The target was a CheW domain protein from Desulfurispirillum indicum.

Target sequence: MSQQEHVAVKGSDVEIIEFQLFHRTSGGGRNPVHYGIDVSHVREIIKVPETTQYPNSHPSVLGIFNLREHIIPLVDLASWLRAETNAPLSEKRVIVTQFGEHFHGFLVDSVNRIYQIENTKMESCRDFQQHNERDCVQSVVRMDGRLILMLDFRAIIGSIESGLEVHEPAALGA

Starting minibinder sequence: EPVVFVAIDSDGNPYEFEELEELMELPDNGKHFVYDPRPRDDGRRIRFMLDEDGNLRISLDRDRDR

Structure prediction before any mutation:
């Protein structure tokens, strides 16, 4: 009964959270773009918190907020991707990620569903890796006639924290 | 395949959801138990808990039950 976990490590399922940004079109409308993140990196999905502005942060960081004894930067994912979006702030959500001891909140326009998929359905986008900050898609999942773009959140966070680390060591006169 | 959430209202009636926005908009009186998805063959389970502020906590556990 409970021992069935011994069977299916190969071709194993992963869970992803689908979320959207509503990219502004040239005609003034909006176009939903579907993105994904591996659930294993997500600790919490919250409503948009009040933030305190933090000086000299990366331009995509809207501020910091407190969650469960952690001080967390709020990243405007649309700003990072250099996209304009039209969702009302009251409808937006924050996906709180954890990589090691580092927590980040990512502002998104909506959260949709969690899917359990076979990892073999993640199609590599090798030709488009990191051409610029907007091209941080690591893989694509085909879902019900749409594409879900799996973002490399570790790379996004690395860039943001690299800027923060330079600020701190420079303050020490390195 | 979508993960299906089960919420239990204040009268004890179960409801199924697939959309996270529906789950996160449950009423403030919602001391709802958000079930984890059914176990998968790889032994991983996702647990969800909706707190009083409407925030959805997510944890990934292996061999949590049984």
């Amino acid at each position: 009964m409970s021992q069935q976990e011994h069977v299916a490590v190969k071709g194993s399922d992963v869970e992803i959270i689908e979320f959207q940004l509503f990219h502004r079109t040239s005609g003034g409308g909006r176009n939903p773009v579907h993105y994904g993140i591996d659930v294993s990196h997500v600790r919490e999905i919250i409503k948009v918190p009040e933030t305190t502005q933090y000086p000299n942060s990366h331009p995509s960081v809207l501020g910091i907020f407190n969650l469960r004894e952690h001080i967390i930067p709020l990243v405007d994912l649309a700003s990072w991707l250099r996209a304009e979006t039209n969702a009302p702030l009251s409808e937006k959500r924050v996906i709180v990620t954890q990589f090691g001891e580092h927590f980040h909140g990512f502002l998104v326009d909506s959260v949709n569903r969690i899917y359990q998929i076979e990892n073999t359905k993640m199609e590599s986008c090798r030709d488009f890796q990191q051409h610029n900050e907007r091209d941080c898609v690591q893989s694509v999942v085909r879902m019900d006639g749409r594409l879900i773009l799996m973002l490399d959140f570790r790379a996004i966070i690395g860039s943001i924290e690299s800027g923060l680390e330079v600020h701190e060591p420079a303050a020490l006169g390195a | 395949e979508p993960v299906v959430f089960v919420a239990i209202d204040s009268d004890g009636n179960p409801y199924e959801f697939e959309e996270l926005e529906e789950l996160m908009e449950l009423p403030d009186n919602g001391k709802h138990f958000v079930y984890d998805p059914r176990p998968r063959d790889d032994g991983r389970r996702i647990r969800f808990m909706l707190d009083e502020d409407g925030n959805l906590r997510i944890s990934l556990d292996r061999d949590r039950d049984r």

All structures and binding changes described here were computed by a model, and none was measured.

## Candidate 1: Met24Phe and Arg40Asp

Given Met24Phe and Arg40Asp, the binder was predicted to bind about as well as the starting design, which remained the baseline. Met24, in the binder's first helix, had rested against target Ile45, Ile46 and Arg93, and phenylalanine kept all but Ile46. In a binder loop, Arg40 had only grazed the target, and aspartate made no lasting contact. Nearby, binder Arg38 gained a salt bridge to target Glu15 and a hydrogen bond to Gln116, possibly offsetting losses that included binder Asn55's hydrogen bond to the target.

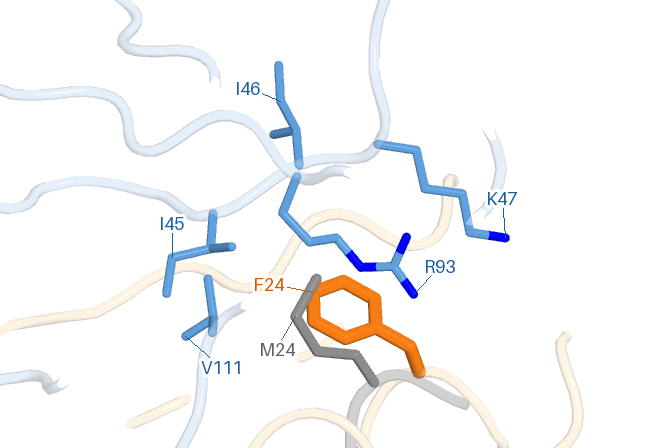
Met24Phe beside target Ile45, Ile46 and Arg93, with the old side chain gray, the new one orange and target residues blue. Dashes in these pictures mark polar contacts in a single prediction; a bond that most other predictions lack is treated as absent in the text.

## Candidate 2: Leu20Met and Asp41Glu

In the Leu20Met and Asp41Glu variant, predicted recognition of the target was poorer than the baseline's. Leu20, in the binder's first helix, had lain against target Val111, Asn112, Arg113 and Ile114, with a backbone hydrogen bond to Asn112. Methionine kept these and reached target Ile45, while binder loop position 41 stayed unengaged. Methionine's flexibility may have carried a cost, as may a new approach of binder Asp36 to the similarly charged target Glu15, but neither substitution could be singled out.

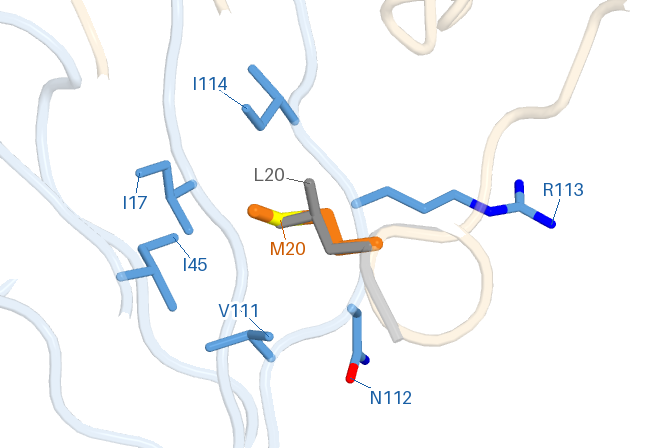
Leu20Met with target Ile45 and Val111 through Ile114.

## Candidate 3: Asp41His and Leu56Gln

The substitution pair Asp41His and Leu56Gln fell far below the baseline in predicted binding, and no reliable complex emerged. Binder Asp41 had held no steady contact. Leu56, on the binder's fourth strand, had met target Ile45 through side-chain packing and a backbone hydrogen bond. Placing polar glutamine against that hydrophobic residue was the likelier problem, although it was not tested alone.

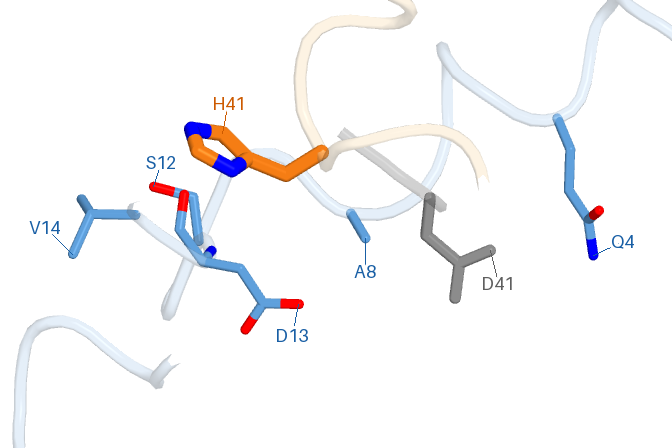
Asp41His laid onto the earlier design's pose, with target Ser12, Asp13 and Val14.

## Candidate 4: Leu56Tyr and Arg57Ala

With Leu56Tyr and Arg57Ala, the binder was expected to bind far worse than the baseline, and its placement became uncertain. These fourth-strand neighbors had served different surfaces: Leu56 touched target Ile45, while Arg57 lay along target Glu44 and Arg68, despite sharing the latter's charge. Adding a bulky ring while removing a long side chain may have unseated the strand.

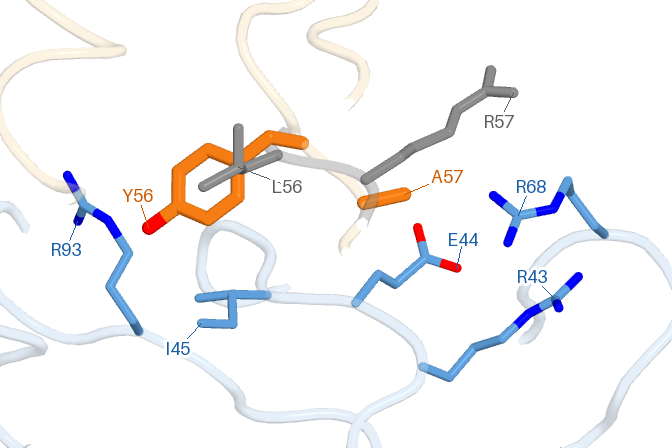
Leu56Tyr and Arg57Ala with target Glu44, Ile45 and Arg68.

## Candidate 5: Glu1Gly and Val3Ile

In the Glu1Gly and Val3Ile variant, modelled recognition was better, and both substitutions entered the baseline. The binder's N-terminal loop kept the same partners. Position 1 formed a backbone hydrogen bond with target Gln116, while position 3 bonded to the backbone of target Ile114 and packed against that residue. Isoleucine's extra carbon may have improved the hydrophobic fit, but the contacts did not show which substitution helped.

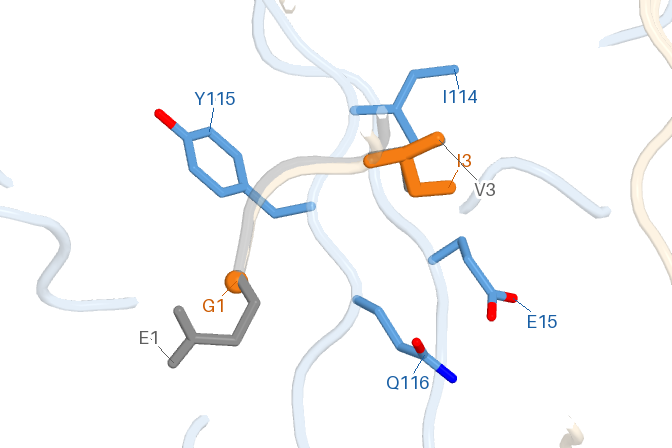
Val3Ile and Glu1Gly with target Ile114, Tyr115 and Gln116.

## Candidate 6: Phe48Trp

The substitution Phe48Trp underperformed the new baseline in predicted binding. On the binder's third strand, phenylalanine had leaned on target Ile114. Tryptophan also reached target Ile45, but binder Leu60 came away from target Ser40. The larger ring may have shifted the neighboring packing, so that a local gain cost a contact elsewhere.

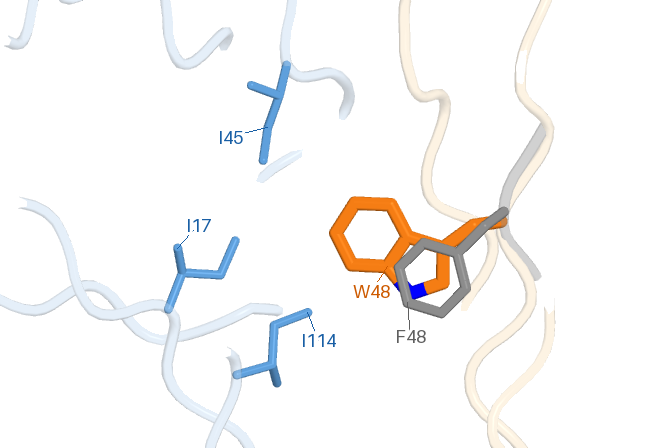
Phe48Trp with target Ile17, Ile45 and Ile114.

## Candidate 7: Arg57Ala and Ile58Thr

Given Arg57Ala and Ile58Thr, the binder was predicted to bind far more weakly than the baseline, with no dependable pose. Binder Ile58 had nestled against target Val42 and Ile45 while pairing with the backbone of Arg43. Threonine retained the branched shape but was smaller and more polar, and alanine could not match Arg57's reach to target Glu44 and Arg68. Either change could have loosened the fourth strand.

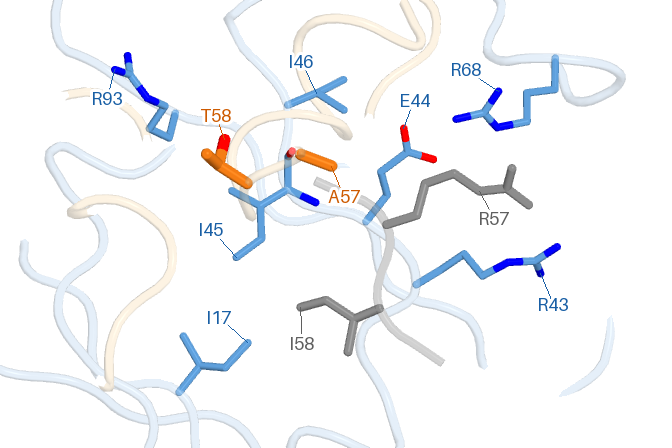
Ile58Thr and Arg57Ala laid onto the earlier design's pose, with target Arg43, Glu44, Ile45 and Arg68.

## Candidate 8: Met24Gln

In the Met24Gln variant, computed recognition was poorer than the baseline's. Glutamine formed a hydrogen bond with target Arg93 but gave up methionine's packing against Ile45, Ile46 and Arg93. Binder Glu21 also stopped packing against that arginine. Because glutamine and methionine are similar in length, the result suggested that this helix position needed hydrophobic character more than a hydrogen bond.

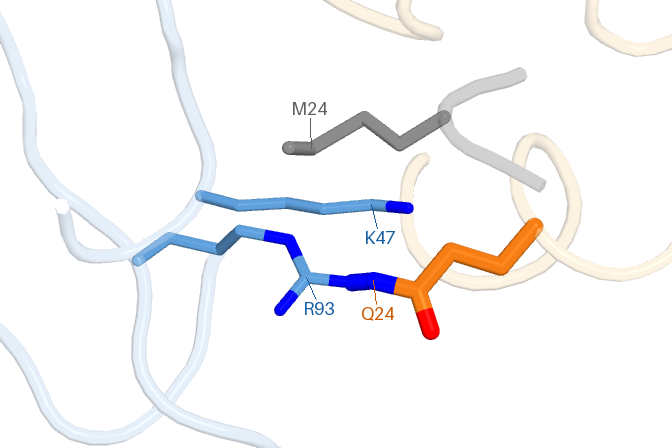
Met24Gln with target Lys47 and Arg93, the old binder laid onto the new pose.

## Candidate 9: Gly1Ile and Ile3Trp

The pair Gly1Ile and Ile3Trp stood far below the baseline in predicted binding. The binder's backbone hydrogen bonds to target Gln116 and Ile114 survived, and tryptophan touched target Glu15 as well as Ile114. The contacts therefore did not explain the large drop, though the added bulk may have strained the terminal loop.

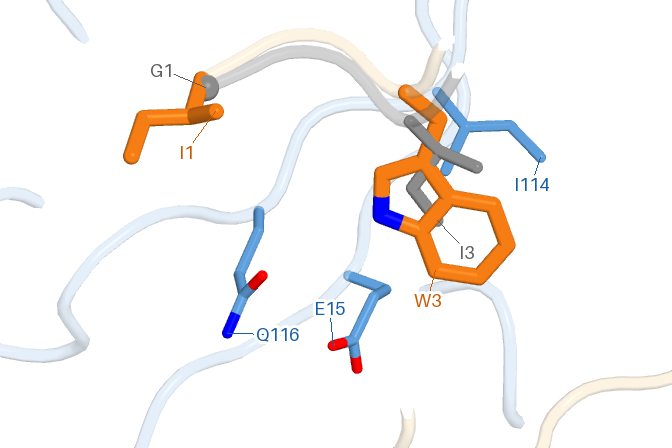
Ile3Trp and Gly1Ile with target Glu15, Ile114 and Gln116.

## Candidate 10: Phe5Met and Asn55Leu

With Phe5Met and Asn55Leu, the binder was expected to bind far worse than the baseline and could not be placed reliably. Phe5, on its first strand, had only brushed target Ile114. Asn55, on its fourth, had touched target Ile46 and hydrogen-bonded to the backbone of Lys47, a bond that leucine's side chain cannot make. Replacing Phe5 might also have disturbed the binder's own fold.

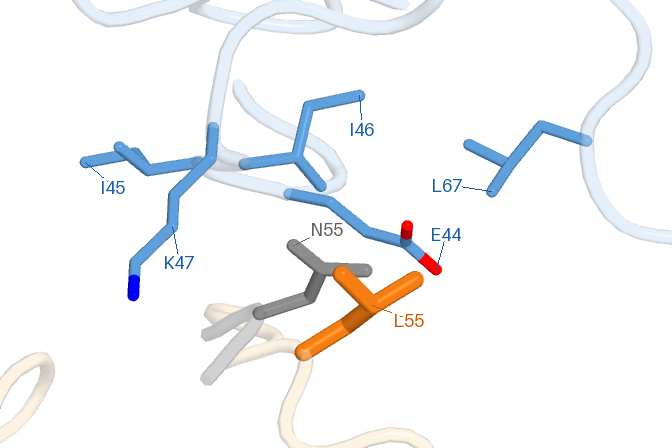
Asn55Leu with target Glu44, Ile46 and Lys47.

## Candidate 11: Leu20Ala

In the Leu20Ala variant, predicted recognition was far poorer than the baseline's. Alanine preserved the backbone hydrogen bond to target Asn112 and still touched Ile114, but no longer packed against Val111, Asn112 or Arg113. Binder Asn55 also lost its bond to target Lys47. Made alone, this substitution pointed to leucine's side chain as an anchor for the helix, supplying a fit that the backbone bond could not replace.

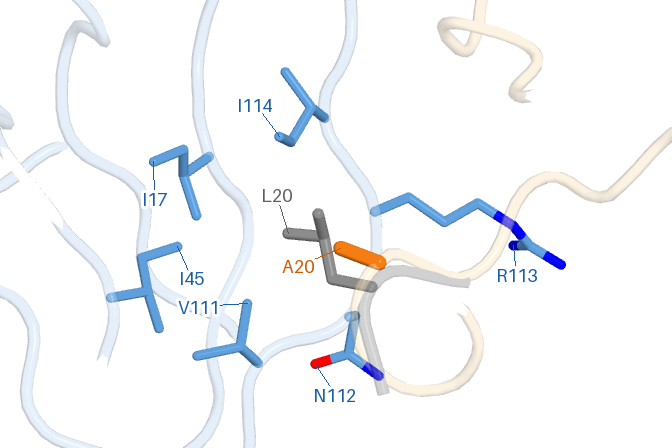
Leu20Ala with target Val111, Asn112, Arg113 and Ile114.

## Candidate 12: Leu56Tyr

On its own, Leu56Tyr underperformed the baseline in modelled binding. Tyrosine maintained the backbone hydrogen bond with target Ile45 but lost the packing, suggesting that its long, flat ring fitted less well than leucine. The drop was smaller than in candidate 4, hinting that Arg57Ala had added harm there, although the baselines differed.

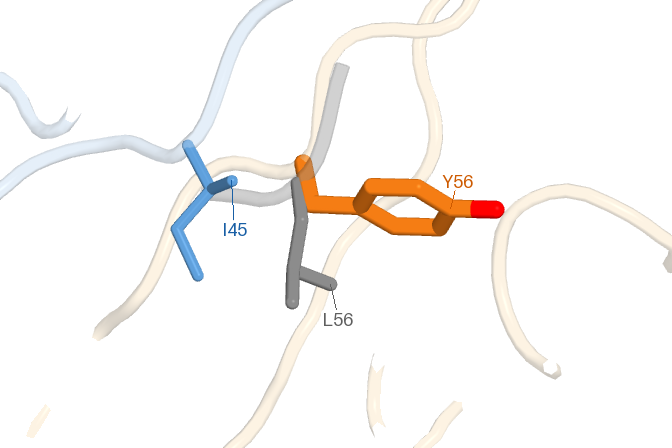
Leu56Tyr beside target Ile45.

## Candidate 13: Gly1Gln and Pro39Ser

Given Gly1Gln and Pro39Ser, the binder was predicted to bind much like the baseline, and neither substitution was kept. Glutamine made the same backbone hydrogen bond to target Gln116 as glycine, and binder loop position 39 had no persistent target contact before or after. Neither side chain appeared to contribute much to the interface.

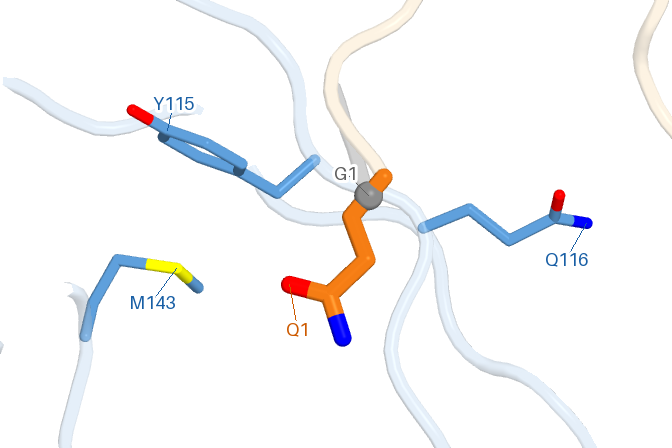
Gly1Gln with target Tyr115, Gln116 and Met143.

## Candidate 14: Ile3Pro and Glu18Asp

In the Ile3Pro and Glu18Asp variant, computed recognition was far poorer than the baseline's, and the bound arrangement was uncertain. Proline lacks an amide hydrogen and restricts the backbone, so it may have broken binder position 3's pairing with target Ile114. Shortening Glu18, a binder loop residue that had rested on target Arg113, could also have contributed.

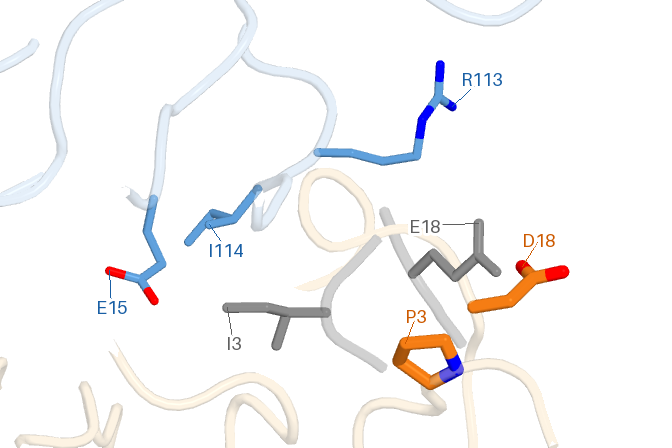
Ile3Pro and Glu18Asp laid onto the earlier design's pose, with target Glu15, Arg113 and Ile114.

## Candidate 15: Ile58Glu

The substitution Ile58Glu trailed the baseline by a wide margin in predicted binding, leaving no trustworthy pose. Isoleucine had covered target Val42 and Ile45 beside its backbone bond to Arg43. Burying glutamate there would mean stripping water from a charge against a nonpolar surface, a plausible reason for the loss.

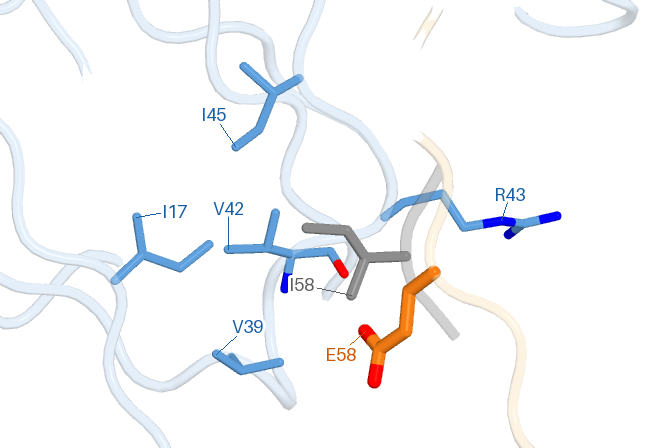
Ile58Glu laid onto the earlier design's pose, with target Val42, Arg43 and Ile45.

## Candidate 16: Phe5Leu and Asn55Thr

With Phe5Leu and Asn55Thr, the binder was expected to bind worse than the baseline. Leucine skimmed target Ile114 much as phenylalanine had. Threonine touched target Glu44 and Ile46 but lacked asparagine's hydrogen bond to the Lys47 backbone. That bond may have mattered, yet candidate 1 had lost it without a net penalty, and an effect of position 5 could not be excluded.

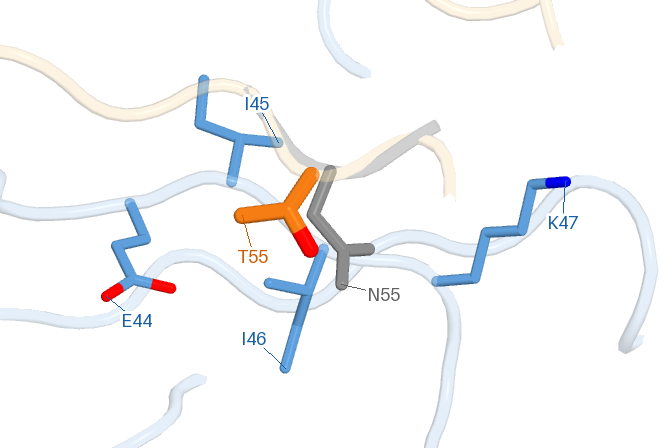
Asn55Thr with target Glu44, Ile46 and Lys47.

## Candidate 17: Leu20Phe and Ile58Val

In the Leu20Phe and Ile58Val variant, predicted recognition was far poorer than the baseline's, with no convincing docked arrangement. Both binder positions stayed hydrophobic, so shape probably mattered. Phenylalanine may have crowded the target stretch from Val111 to Ile114, or valine may have left a gap over target Val42 and Ile45.

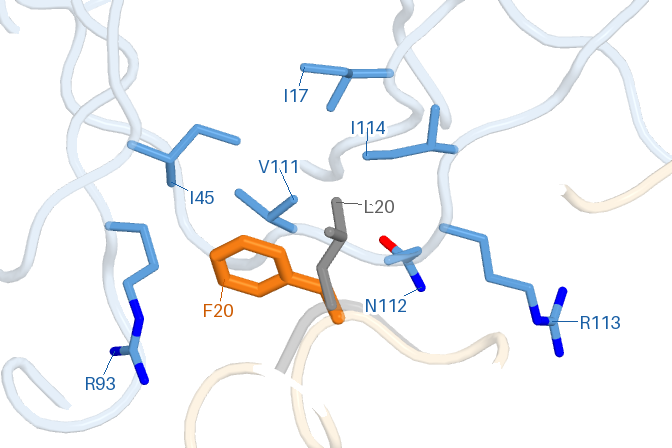
Leu20Phe with target Ile45 and Val111 through Ile114.

## Candidate 18: Asp51Ser

The substitution Asp51Ser roughly matched the baseline in computed binding and was not carried forward. Aspartate, on the binder's third strand, had sat near the likewise negative target Glu44, whereas serine made no regular contact. Removing that apparent repulsion brought no clear benefit, perhaps because target Arg68, its salt-bridge partner in the starting design, had already tempered it.

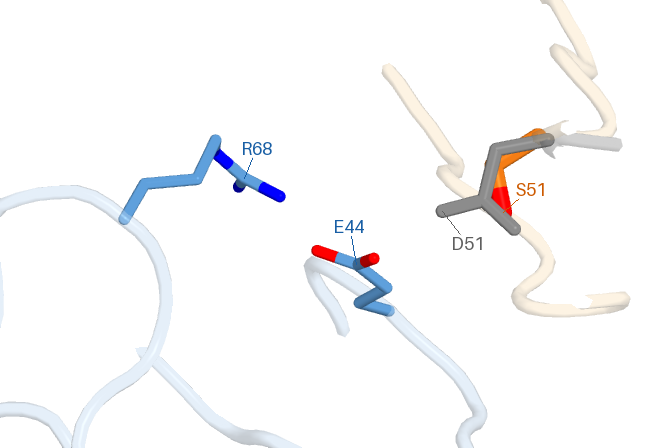
Asp51Ser with target Glu44 and Arg68.

## Candidate 19: Glu19Asn

Given Glu19Asn, the binder was predicted to bind better, and this candidate became the baseline. Glu19, in the loop just before the binder's first helix, had packed against target Arg113 and formed a salt bridge with it. Asparagine only grazed target Val111 and Asn112. Binder Glu21 gained contact with target Ser110 but lost its salt bridge to Arg93, and binder Leu20 drew away from target Val111. These contacts did not readily explain the gain. Asparagine often stabilizes the start of a helix, which offered one possible reason.

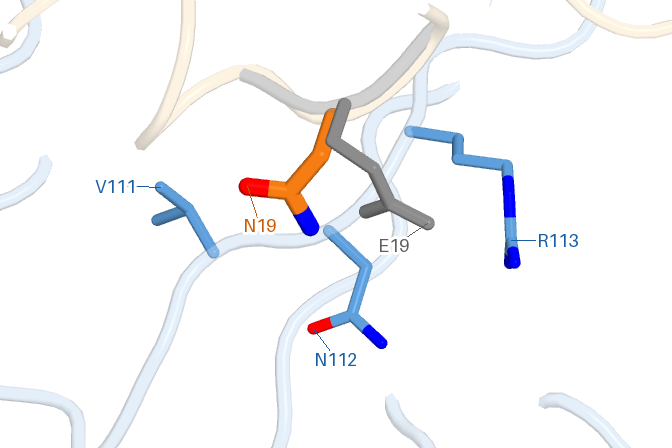
Glu19Asn with target Val111, Asn112 and Arg113.

## The resulting design

The best design carried Glu1Gly, Val3Ile and Glu19Asn. It was predicted to bind far better than the starting design, and its interface was modelled with confidence.

Final sequence: GPIVFVAIDSDGNPYEFENLEELMELPDNGKHFVYDPRPRDDGRRIRFMLDEDGNLRISLDRDRDR

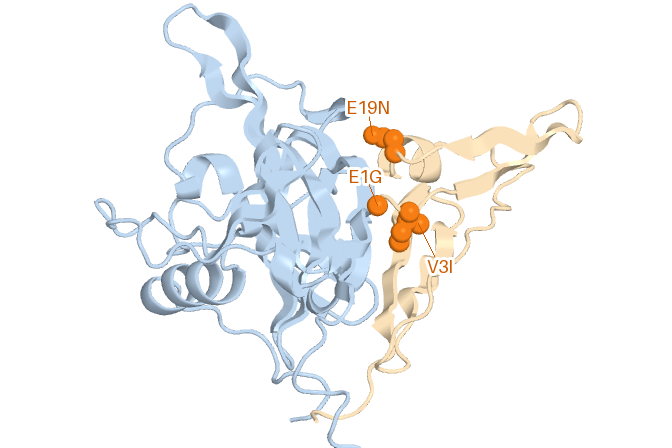
The final complex, with the target pale blue, the binder pale orange and the side chains changed by Glu1Gly, Val3Ile and Glu19Asn as orange spheres.

## What the predictions favored

The predictions favored backbone hydrogen bonds to two target stretches, supported by closely fitted hydrophobic side chains. Along target Val111 to Gln116, binder positions 1, 3 and 20 supplied the backbone pairing. The preferred side chains were leucine at 20, isoleucine at 3 (alongside Gly1) and phenylalanine at 48. Binder Glu18 provided a salt bridge to target Arg113, while position 19 did better with asparagine than with another glutamate.

Along target Val42 to Lys47, the favored binder kept Leu56 and Ile58 on its pairing strand and a hydrophobic residue at 24, either methionine or apparently phenylalanine. Its Asn55 and Arg57 also seemed worth preserving, although that evidence came from paired substitutions. Binder positions 39, 40 and 51 tolerated the changes tried.

The clearest things to avoid were truncating Leu20, placing a charge at 58, making 24 polar, and enlarging 48 or 56. Paired substitutions also argued against proline or tryptophan at 3 and glutamine at 56. Overall, predicted binding appeared to depend more on side chains of suitable size and shape around target Ile45 and Ile114 than on additional contacts.